# Nanobody design against a DUF4351 domain-containing protein

Target, a DUF4351 domain-containing protein from a Gemmatimonadota bacterium: MWERVSEIRDQVHRDGVRKGREQGLEQGRAQGRRAEGRALVGRLATRKFGAETAEQLSRVLEDIADPERLAEVADAIIDCDSDAELFARVEG

Starting nanobody, numbered sequentially along the chain: QVQLQESGGGLVQPGGSLRLSCTASESSGIILIWGWYRQISGKERELVARIFIRFEYPDYSDSVKGRFTITRDNTKNTVYLQMNSLKRGDTAVYYCNARVRVGSSYEDIWGQGTQVTVSS

Backbone model:
């Protein structure tokens, strides 16, 4: 009885430590992918619309965690013909 | 929900000026786009001017560029539309509009409208 309880408690502890470390590594990888995505979108915006527009856009990009959403912003940069159109598409 | 209160409309002669005001109630929502649309009698509602708040970017329709200026006063939670060099074609009902984010949802909020009449 006590020996099985002790083994279960130790297993739960080891699982908690391992899960915590795995979650931390995944969060770091996800944050890195988002930072790389934001940097690429910023370069696209700079090349097409200039540095001022890219800086304005960057204020919103920091809040975008979803890689699909970042891809949509990149598509908008390609497709839009003006700053106003771009901002409407990003905020709309 | 955010509520919008408009004021400042009225009757003015061509070449004259008016300033519209739109005050937002306090709420948990965050205004992303704030501005003005107008409806000329018999026509669809059209953009006049808006501010993309997070981009600090004012956007104007071609018909009002150089004559109208949109500004915001954060301390009063109010957006203004300064209308100069008014023309008879500017006669319309002017609506304040805000696109608001509440959590993960978006809402378009409209004021009740204020009449601007440009006539001699």
């Amino acid at each position: 009885m006590w020996e099985r309880v002790s083994e279960i408690r130790d297993q739960v502890h080891r699982d908690g430590v391992r899960k915590g470390r795995e979650q931390g590594l995944e969060q770091g990888r996800a944050q890195g992918r988002r930072a790389e995505g934001r940097a690429l979108v910023g370069r696209l915006a700079t090349r097409k619309f200039g540095a001022e527009t890219a800086e304005q856009l960057s204020r919103v990009l920091e809040d975008i965690a979803d890689p699909e959403r970042l891809a949509e912003v990149a598509d908008a940069i390609i497709d839009c013909d003006s700053d106003a159109e771009l901002f409407a598409r990003v905020e709309g | 929900q955010v509520q919008l209160q408009e004021s400042g409309g009225g009757l003015v002669q061509p070449g004259g000026s008016l300033r519209l005001s739109c005050t937002a109630s306090e709420s948990s929502g965050i205004i992303l786009i704030w501005g003005w649309y107008r409806q000329i009698s018999g026509k669809e509602r059209e953009l006049v001017a808006r501010i993309f708040i997070r981009f600090e970017y004012p956007d104007y329709s071609d018909s009002v560029k150089g004559r109208f200026t949109i500004t915001r006063d954060n301390t009063k939670n109010t957006v203004y539309l300064q209308m100069n060099s008014l023309k008879r074609g500017d006669t319309a009902v002017y609506y304040c509009n805000a696109r608001v984010r509440v959590g993960s949802s978006y809402e378009d909020i409209w004021g009740q409208g204020t009449q601007v009449t440009v006539s001699s």

All structures and binding outcomes here were computed, not measured.

Trial 1. The starting design, the first template, was mutated from R to M at position 50 in CDR2 and R to Q at position 99 in CDR3. R50 had grazed target A88, while R99 had hydrogen-bonded to the backbone of target E91 and G92. The result was a large predicted loss. No reliable binding pose emerged. Removing two positive charges near the target's acidic C-terminal end may have been responsible.

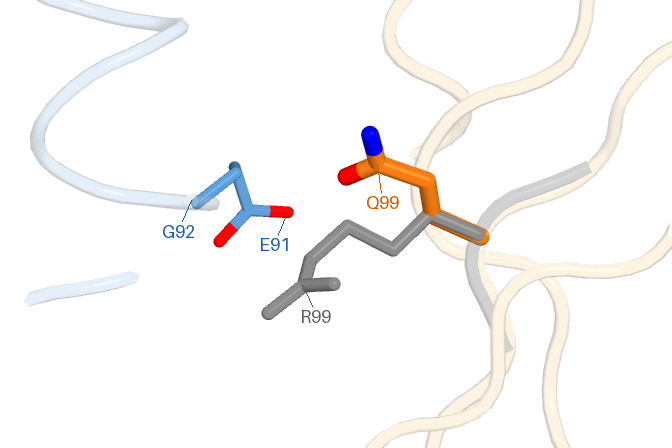
R to Q at position 99, overlaid on the template's pose beside target E91 and G92, with the old side chain gray, the new one orange and target residues blue. These views use one predicted model apiece and draw its polar contacts as dashes; some don't hold up in repeat predictions, and the text doesn't count them.

Trial 2. The mutations were I to T at position 30 in CDR1 and F to A at position 55 in CDR2. I30 had no stable target contact, whereas F55 had packed against target Q56, L57, V60, F87, V90 and E91. Predicted binding was essentially unchanged, and the template stayed. A55 retained Q56 and F87, and both its backbone and binder R54 formed hydrogen bonds with target R59. These bonds may have offset the lost packing.

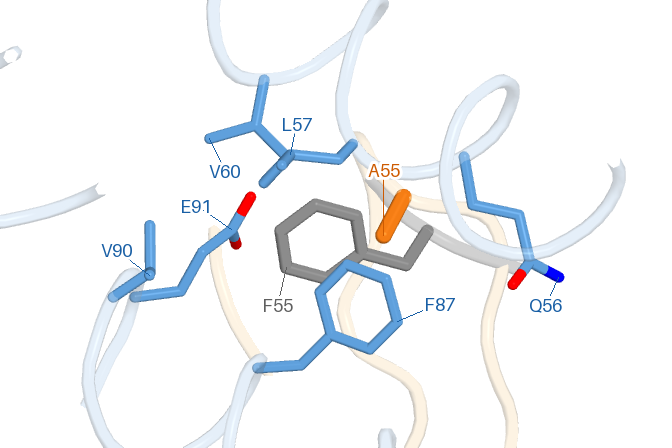
F to A at position 55, with target Q56, L57, V60, F87, V90 and E91.

Trial 3. This trial combined R to H at position 50, at the edge of target A88, with F to I at position 55, whose ring had lain against target V60 and F87. The pair was expected to hurt badly. The complex could not be modelled with confidence. Since alanine had been tolerated at 55, isoleucine's branched shape or the loss of R50 seemed likelier causes than the missing ring.

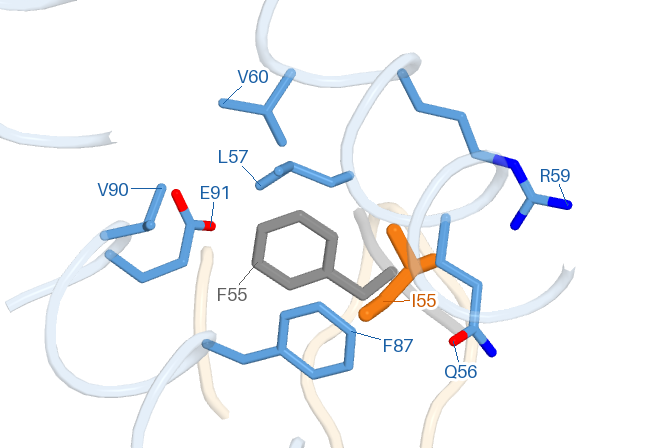
F to I at position 55, overlaid on the template's pose near target Q56, V60 and F87.

Trial 4. Two CDR2 neighbours changed, R to Q at position 54 and F to L at position 55. R54 had formed salt bridges with target D63 and E91, and both residues had packed on target V60. A large predicted loss followed, with no dependable pose. Neutral glutamine cannot form salt bridges, a plausible cause, although the leucine may have contributed.

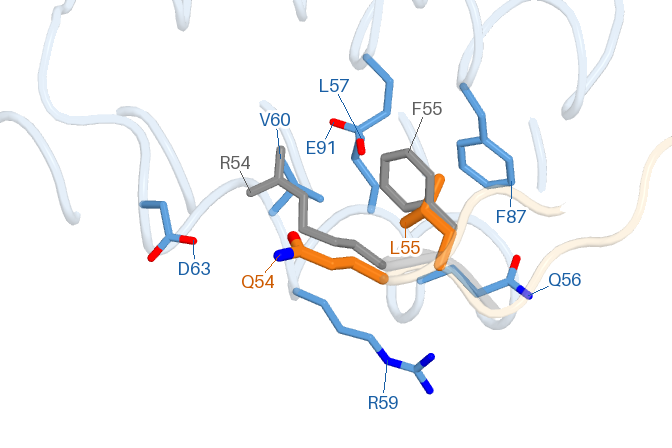
R to Q at position 54 and F to L at position 55, overlaid on the template's pose near target V60, D63 and E91.

Trial 5. The template received F to L at position 52 in CDR2 and F to W at position 55. F52 had rested on target F87 and A88, and F55 had shared F87 with it. These mutations were expected to hurt severely. No convincing pose was found. Leucine may have covered the target helix less well than a flat ring, or tryptophan may have been too bulky.

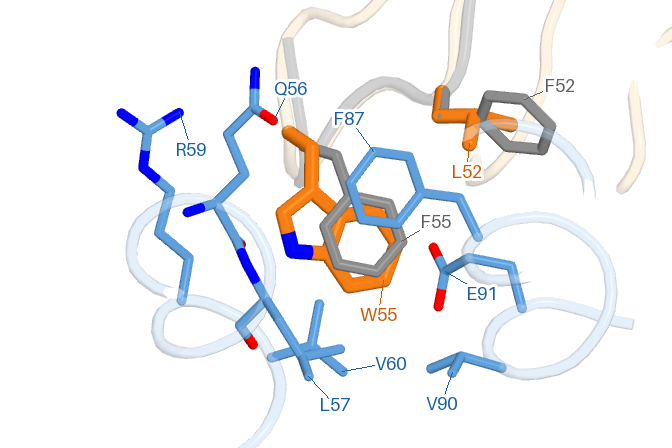
F to L at position 52 and F to W at position 55, overlaid on the template's pose near target V60, F87 and E91.

Trial 6. The same two rings flanking target F87 were replaced, this time by F to Y at position 52 and F to I at position 55. The predicted loss was large, and the binder's placement was uncertain. Isoleucine at 55 was common to this trial and trial 3, which cast suspicion on it without isolating it.

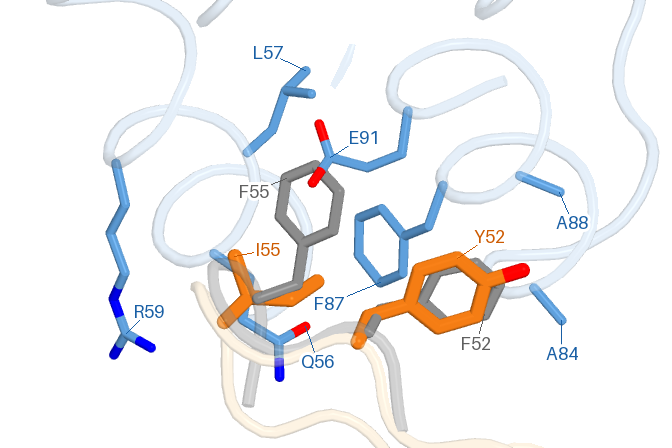
F to Y at position 52 and F to I at position 55, overlaid on the template's pose near target F87, A88 and E91.

Trial 7. The mutations were P to L at position 58 in CDR2 and Y to R at position 106 in CDR3. Neither original residue had touched the target consistently. Together they gave a predicted gain, and the variant became the template. L58 made no stable contact. R106 took over R99's hydrogen bond to the backbone of target E91, though it also approached the like-charged target R69. Extra positive charge near the acidic terminus may have helped, as may a change in CDR2 flexibility without proline.

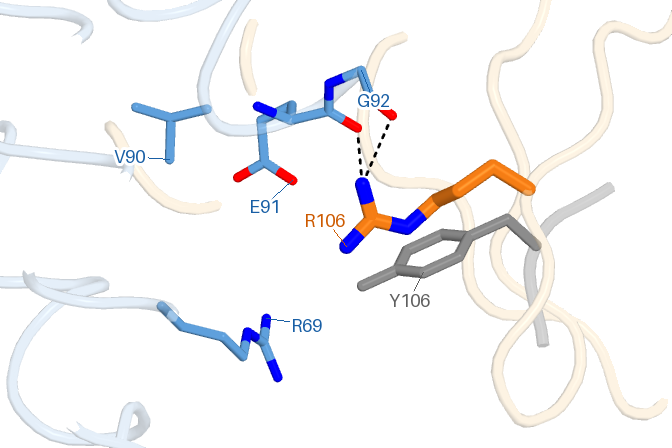
Y to R at position 106, with target R69, V90, E91 and G92.

Trial 8. This trial paired F to S at position 52 with E to P at position 56 in CDR2. F52 had covered target F87 and A88, and E56 had formed a salt bridge with target R59. The combination was expected to hurt greatly. No trustworthy pose remained. Serine offers little surface for packing, while proline removes the charge and restricts the backbone, so either could have been the cause.

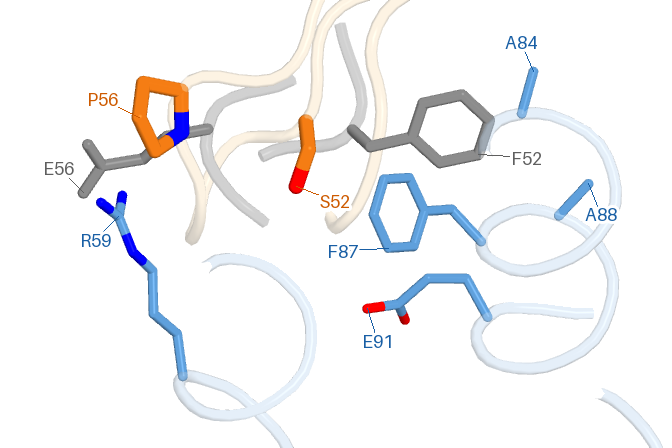
F to S at position 52 and E to P at position 56, overlaid on the template's pose near target R59, F87 and A88.

Trial 9. The mutations were F to H at position 52 and F to G at position 55, whose rings had together covered target V60, F87, A88 and nearby residues. The outcome was a large predicted loss, without a well-defined pose. A more polar ring and a flexible glycine probably left too little nonpolar surface against target F87.

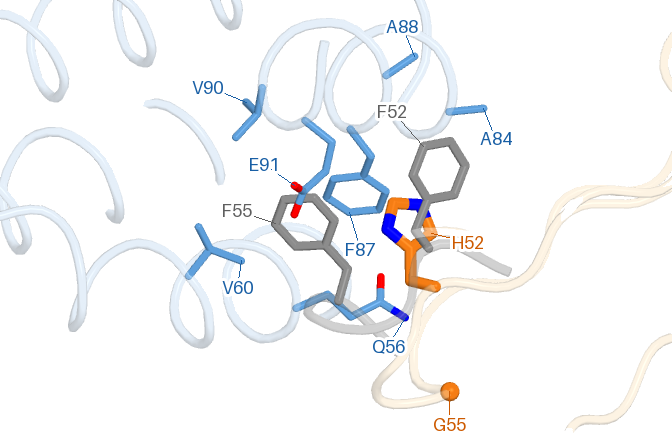
F to H at position 52 and F to G at position 55, overlaid on the template's pose near target V60, F87 and A88.

Trial 10. F to A at position 55 was combined with R to K at position 106. F55 had packed broadly around target V60 and F87, and R106 had bonded to the backbone of target E91 while close to target R69. The pair was expected to help and was carried into the template. A55 again made a backbone hydrogen bond to target R59, although binder E56 lost its salt bridge there. K106 bonded to the backbone of both E91 and G92 and no longer sat close to R69. Given the neutral result of trial 2, relief of that repulsion was a plausible reason.

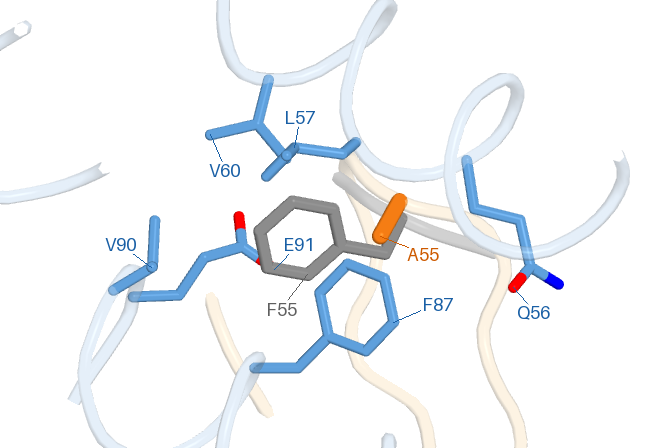
F to A at position 55, with target Q56, L57, V60, F87, V90 and E91.

Trial 11. The template was mutated from R to W at position 54 and A to Q at position 55. R54 had by now been forming salt bridges with target E62 and D63, and A55 had packed on target Q56 and F87. A large loss was predicted, and no credible pose was obtained. Tryptophan could not pair with the acidic residues, and glutamine may have crowded the loop.

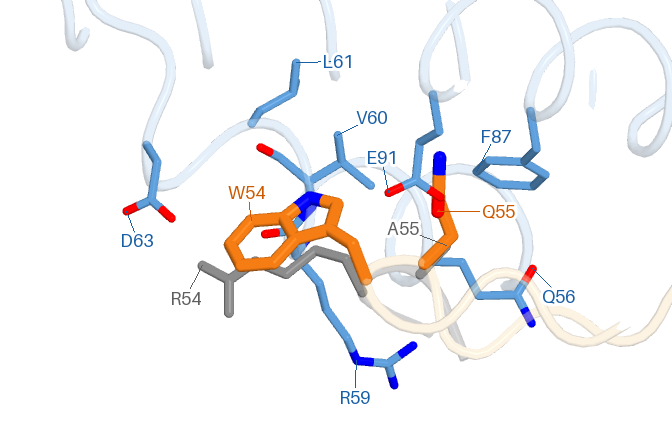
R to W at position 54 and A to Q at position 55, overlaid on the template's pose near target R59, D63 and F87.

Trial 12. The mutations were I to T at position 30, which had no lasting target contact, and F to Y at position 52, which had packed on target F87 and A88. They produced a predicted gain, and both entered the template. T30 stayed off the target, while Y52 kept the ring's contacts and added target E91. Binder E56 regained its salt bridge with target R59, but K106 lost its hydrogen bonds. Tyrosine may have suited a site that is partly nonpolar and partly acidic, though its effect was not isolated.

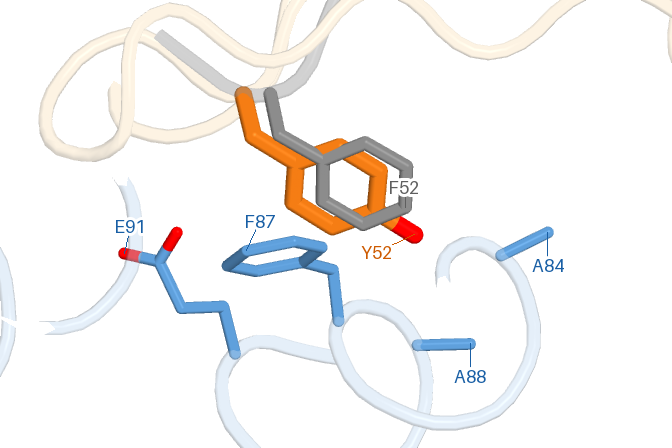
F to Y at position 52, with target A84, F87, A88 and E91.

Trial 13. This trial made Y to T at position 57 in CDR2 and R to K at position 99. Y57 had packed on target Q56, D83, A84 and F87 and hydrogen-bonded to the A84 backbone, while R99 had only brushed target G92. The changes were expected to hurt badly, and no reliable pose was found. Threonine was probably too short to span the surface that tyrosine had covered.

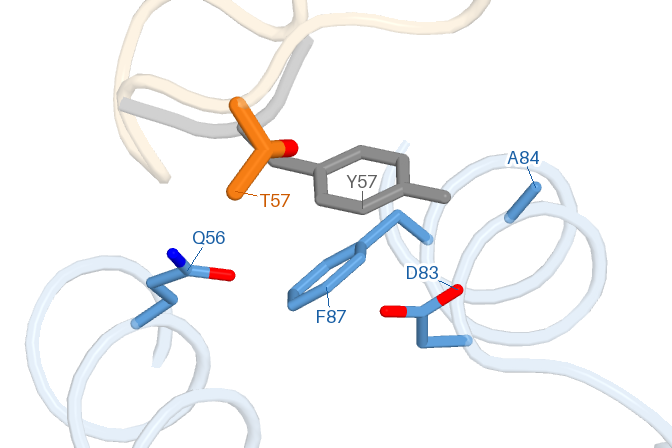
Y to T at position 57, with target Q56, D83, A84 and F87.

Trial 14. Two positions reverted, Y to F at position 52 and K to Y at position 106. Y52 had packed on target F87, A88 and E91, and K106 had lightly touched target E91 and G92. This brought a predicted loss. F52 kept all three contacts, so touching E91 did not require the hydroxyl, and Y106 made no stable contact. Binder R54 lost its contacts with target R59 and E62, suggesting that the loop had shifted.

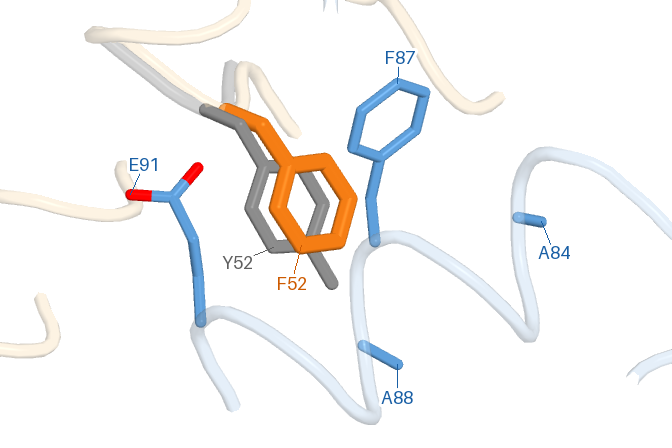
Y to F at position 52, with target A84, F87, A88 and E91.

Trial 15. The mutations were D to A at position 59 in CDR2 and R to H at position 99. The old residues had only skimmed target A84 and G92, respectively. The predicted loss was large. A59 had no consistent contact, and H99 grazed target E91 and G92. These small differences did not explain the result.

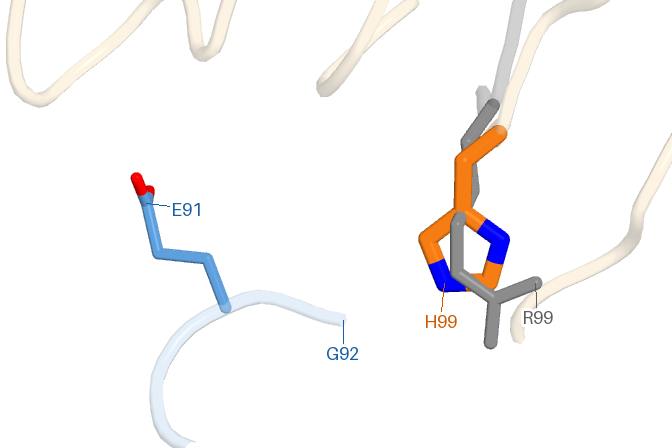
R to H at position 99, with target E91 and G92.

Trial 16. A to M at position 55 was paired with E to Q at position 56. A55 had made a backbone hydrogen bond to target R59, and E56 a salt bridge with the same residue. The pair was expected to hurt greatly. M55 added packing on target V60 and E91 but lost the backbone bond, and binder Q56 replaced the salt bridge with a hydrogen bond. Binder R54 let go of target R59 and E62 and paired with E91. The extra packing apparently did not compensate for the weakened network around R59.

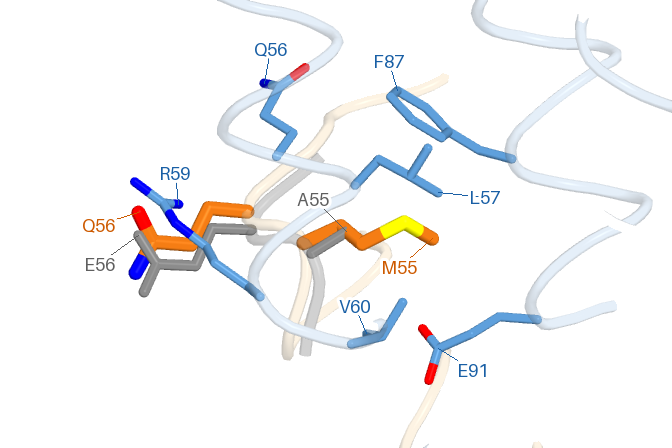
A to M at position 55 and E to Q at position 56, with target Q56, R59, V60, F87 and E91.

Trial 17. The mutations were Y to G at position 57, which had spanned target Q56, D83, A84 and F87, and K to A at position 106, which had grazed target E91 and G92. A large predicted loss resulted, with no dependable pose. As in trial 13, removing the tyrosine ring was the likelier cause, though the lost charge may also have mattered.

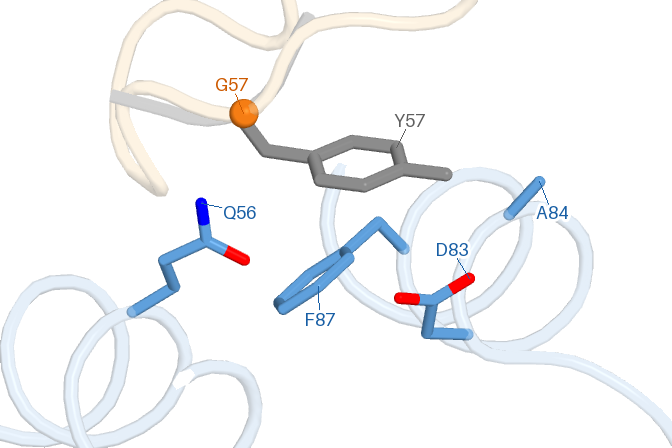
Y to G at position 57, with target Q56, D83, A84 and F87.

The best design came from trial 12 and carried T30, Y52, A55, L58 and K106. It showed a large predicted gain over the start, with moderate confidence in the modelled interface.

Final sequence: QVQLQESGGGLVQPGGSLRLSCTASESSGTILIWGWYRQISGKERELVARIYIRAEYLDYSDSVKGRFTITRDNTKNTVYLQMNSLKRGDTAVYYCNARVRVGSSKEDIWGQGTQVTVSS

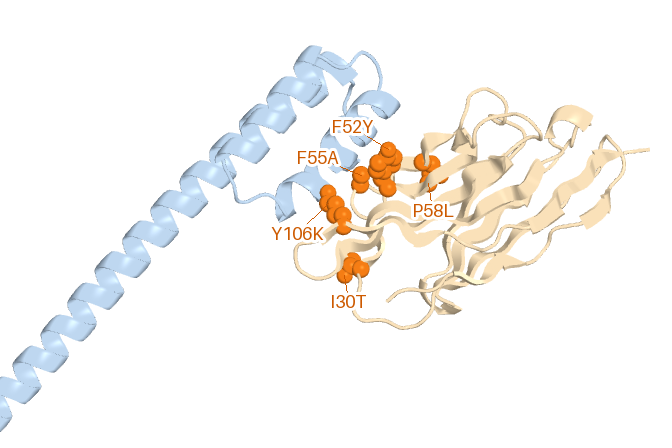
The final complex, with the target pale blue, the binder pale orange and side chains that differ from the start as orange spheres.

The predictions favored an interface carried by CDR2 against a largely helical target surface, although paired mutations left each individual preference an inference. Aromatic residues at binder positions 52 and 57, tyrosines in the best design, covered target F87 and its neighbours A84 and A88. Charges were matched alongside them, with binder R54 facing target E62 and D63, and binder E56 facing target R59. At position 55, alanine allowed a backbone hydrogen bond to R59, and phenylalanine was also workable. Lysine at 106 was favored near the target's C-terminus.

The predictions argued against small side chains at 52 or 57, removing the charges at 54 or 56, and any residue tried at 55 other than alanine or phenylalanine. They also favored keeping R50 and R99, since every variant that replaced either had a large predicted loss, despite their light contacts.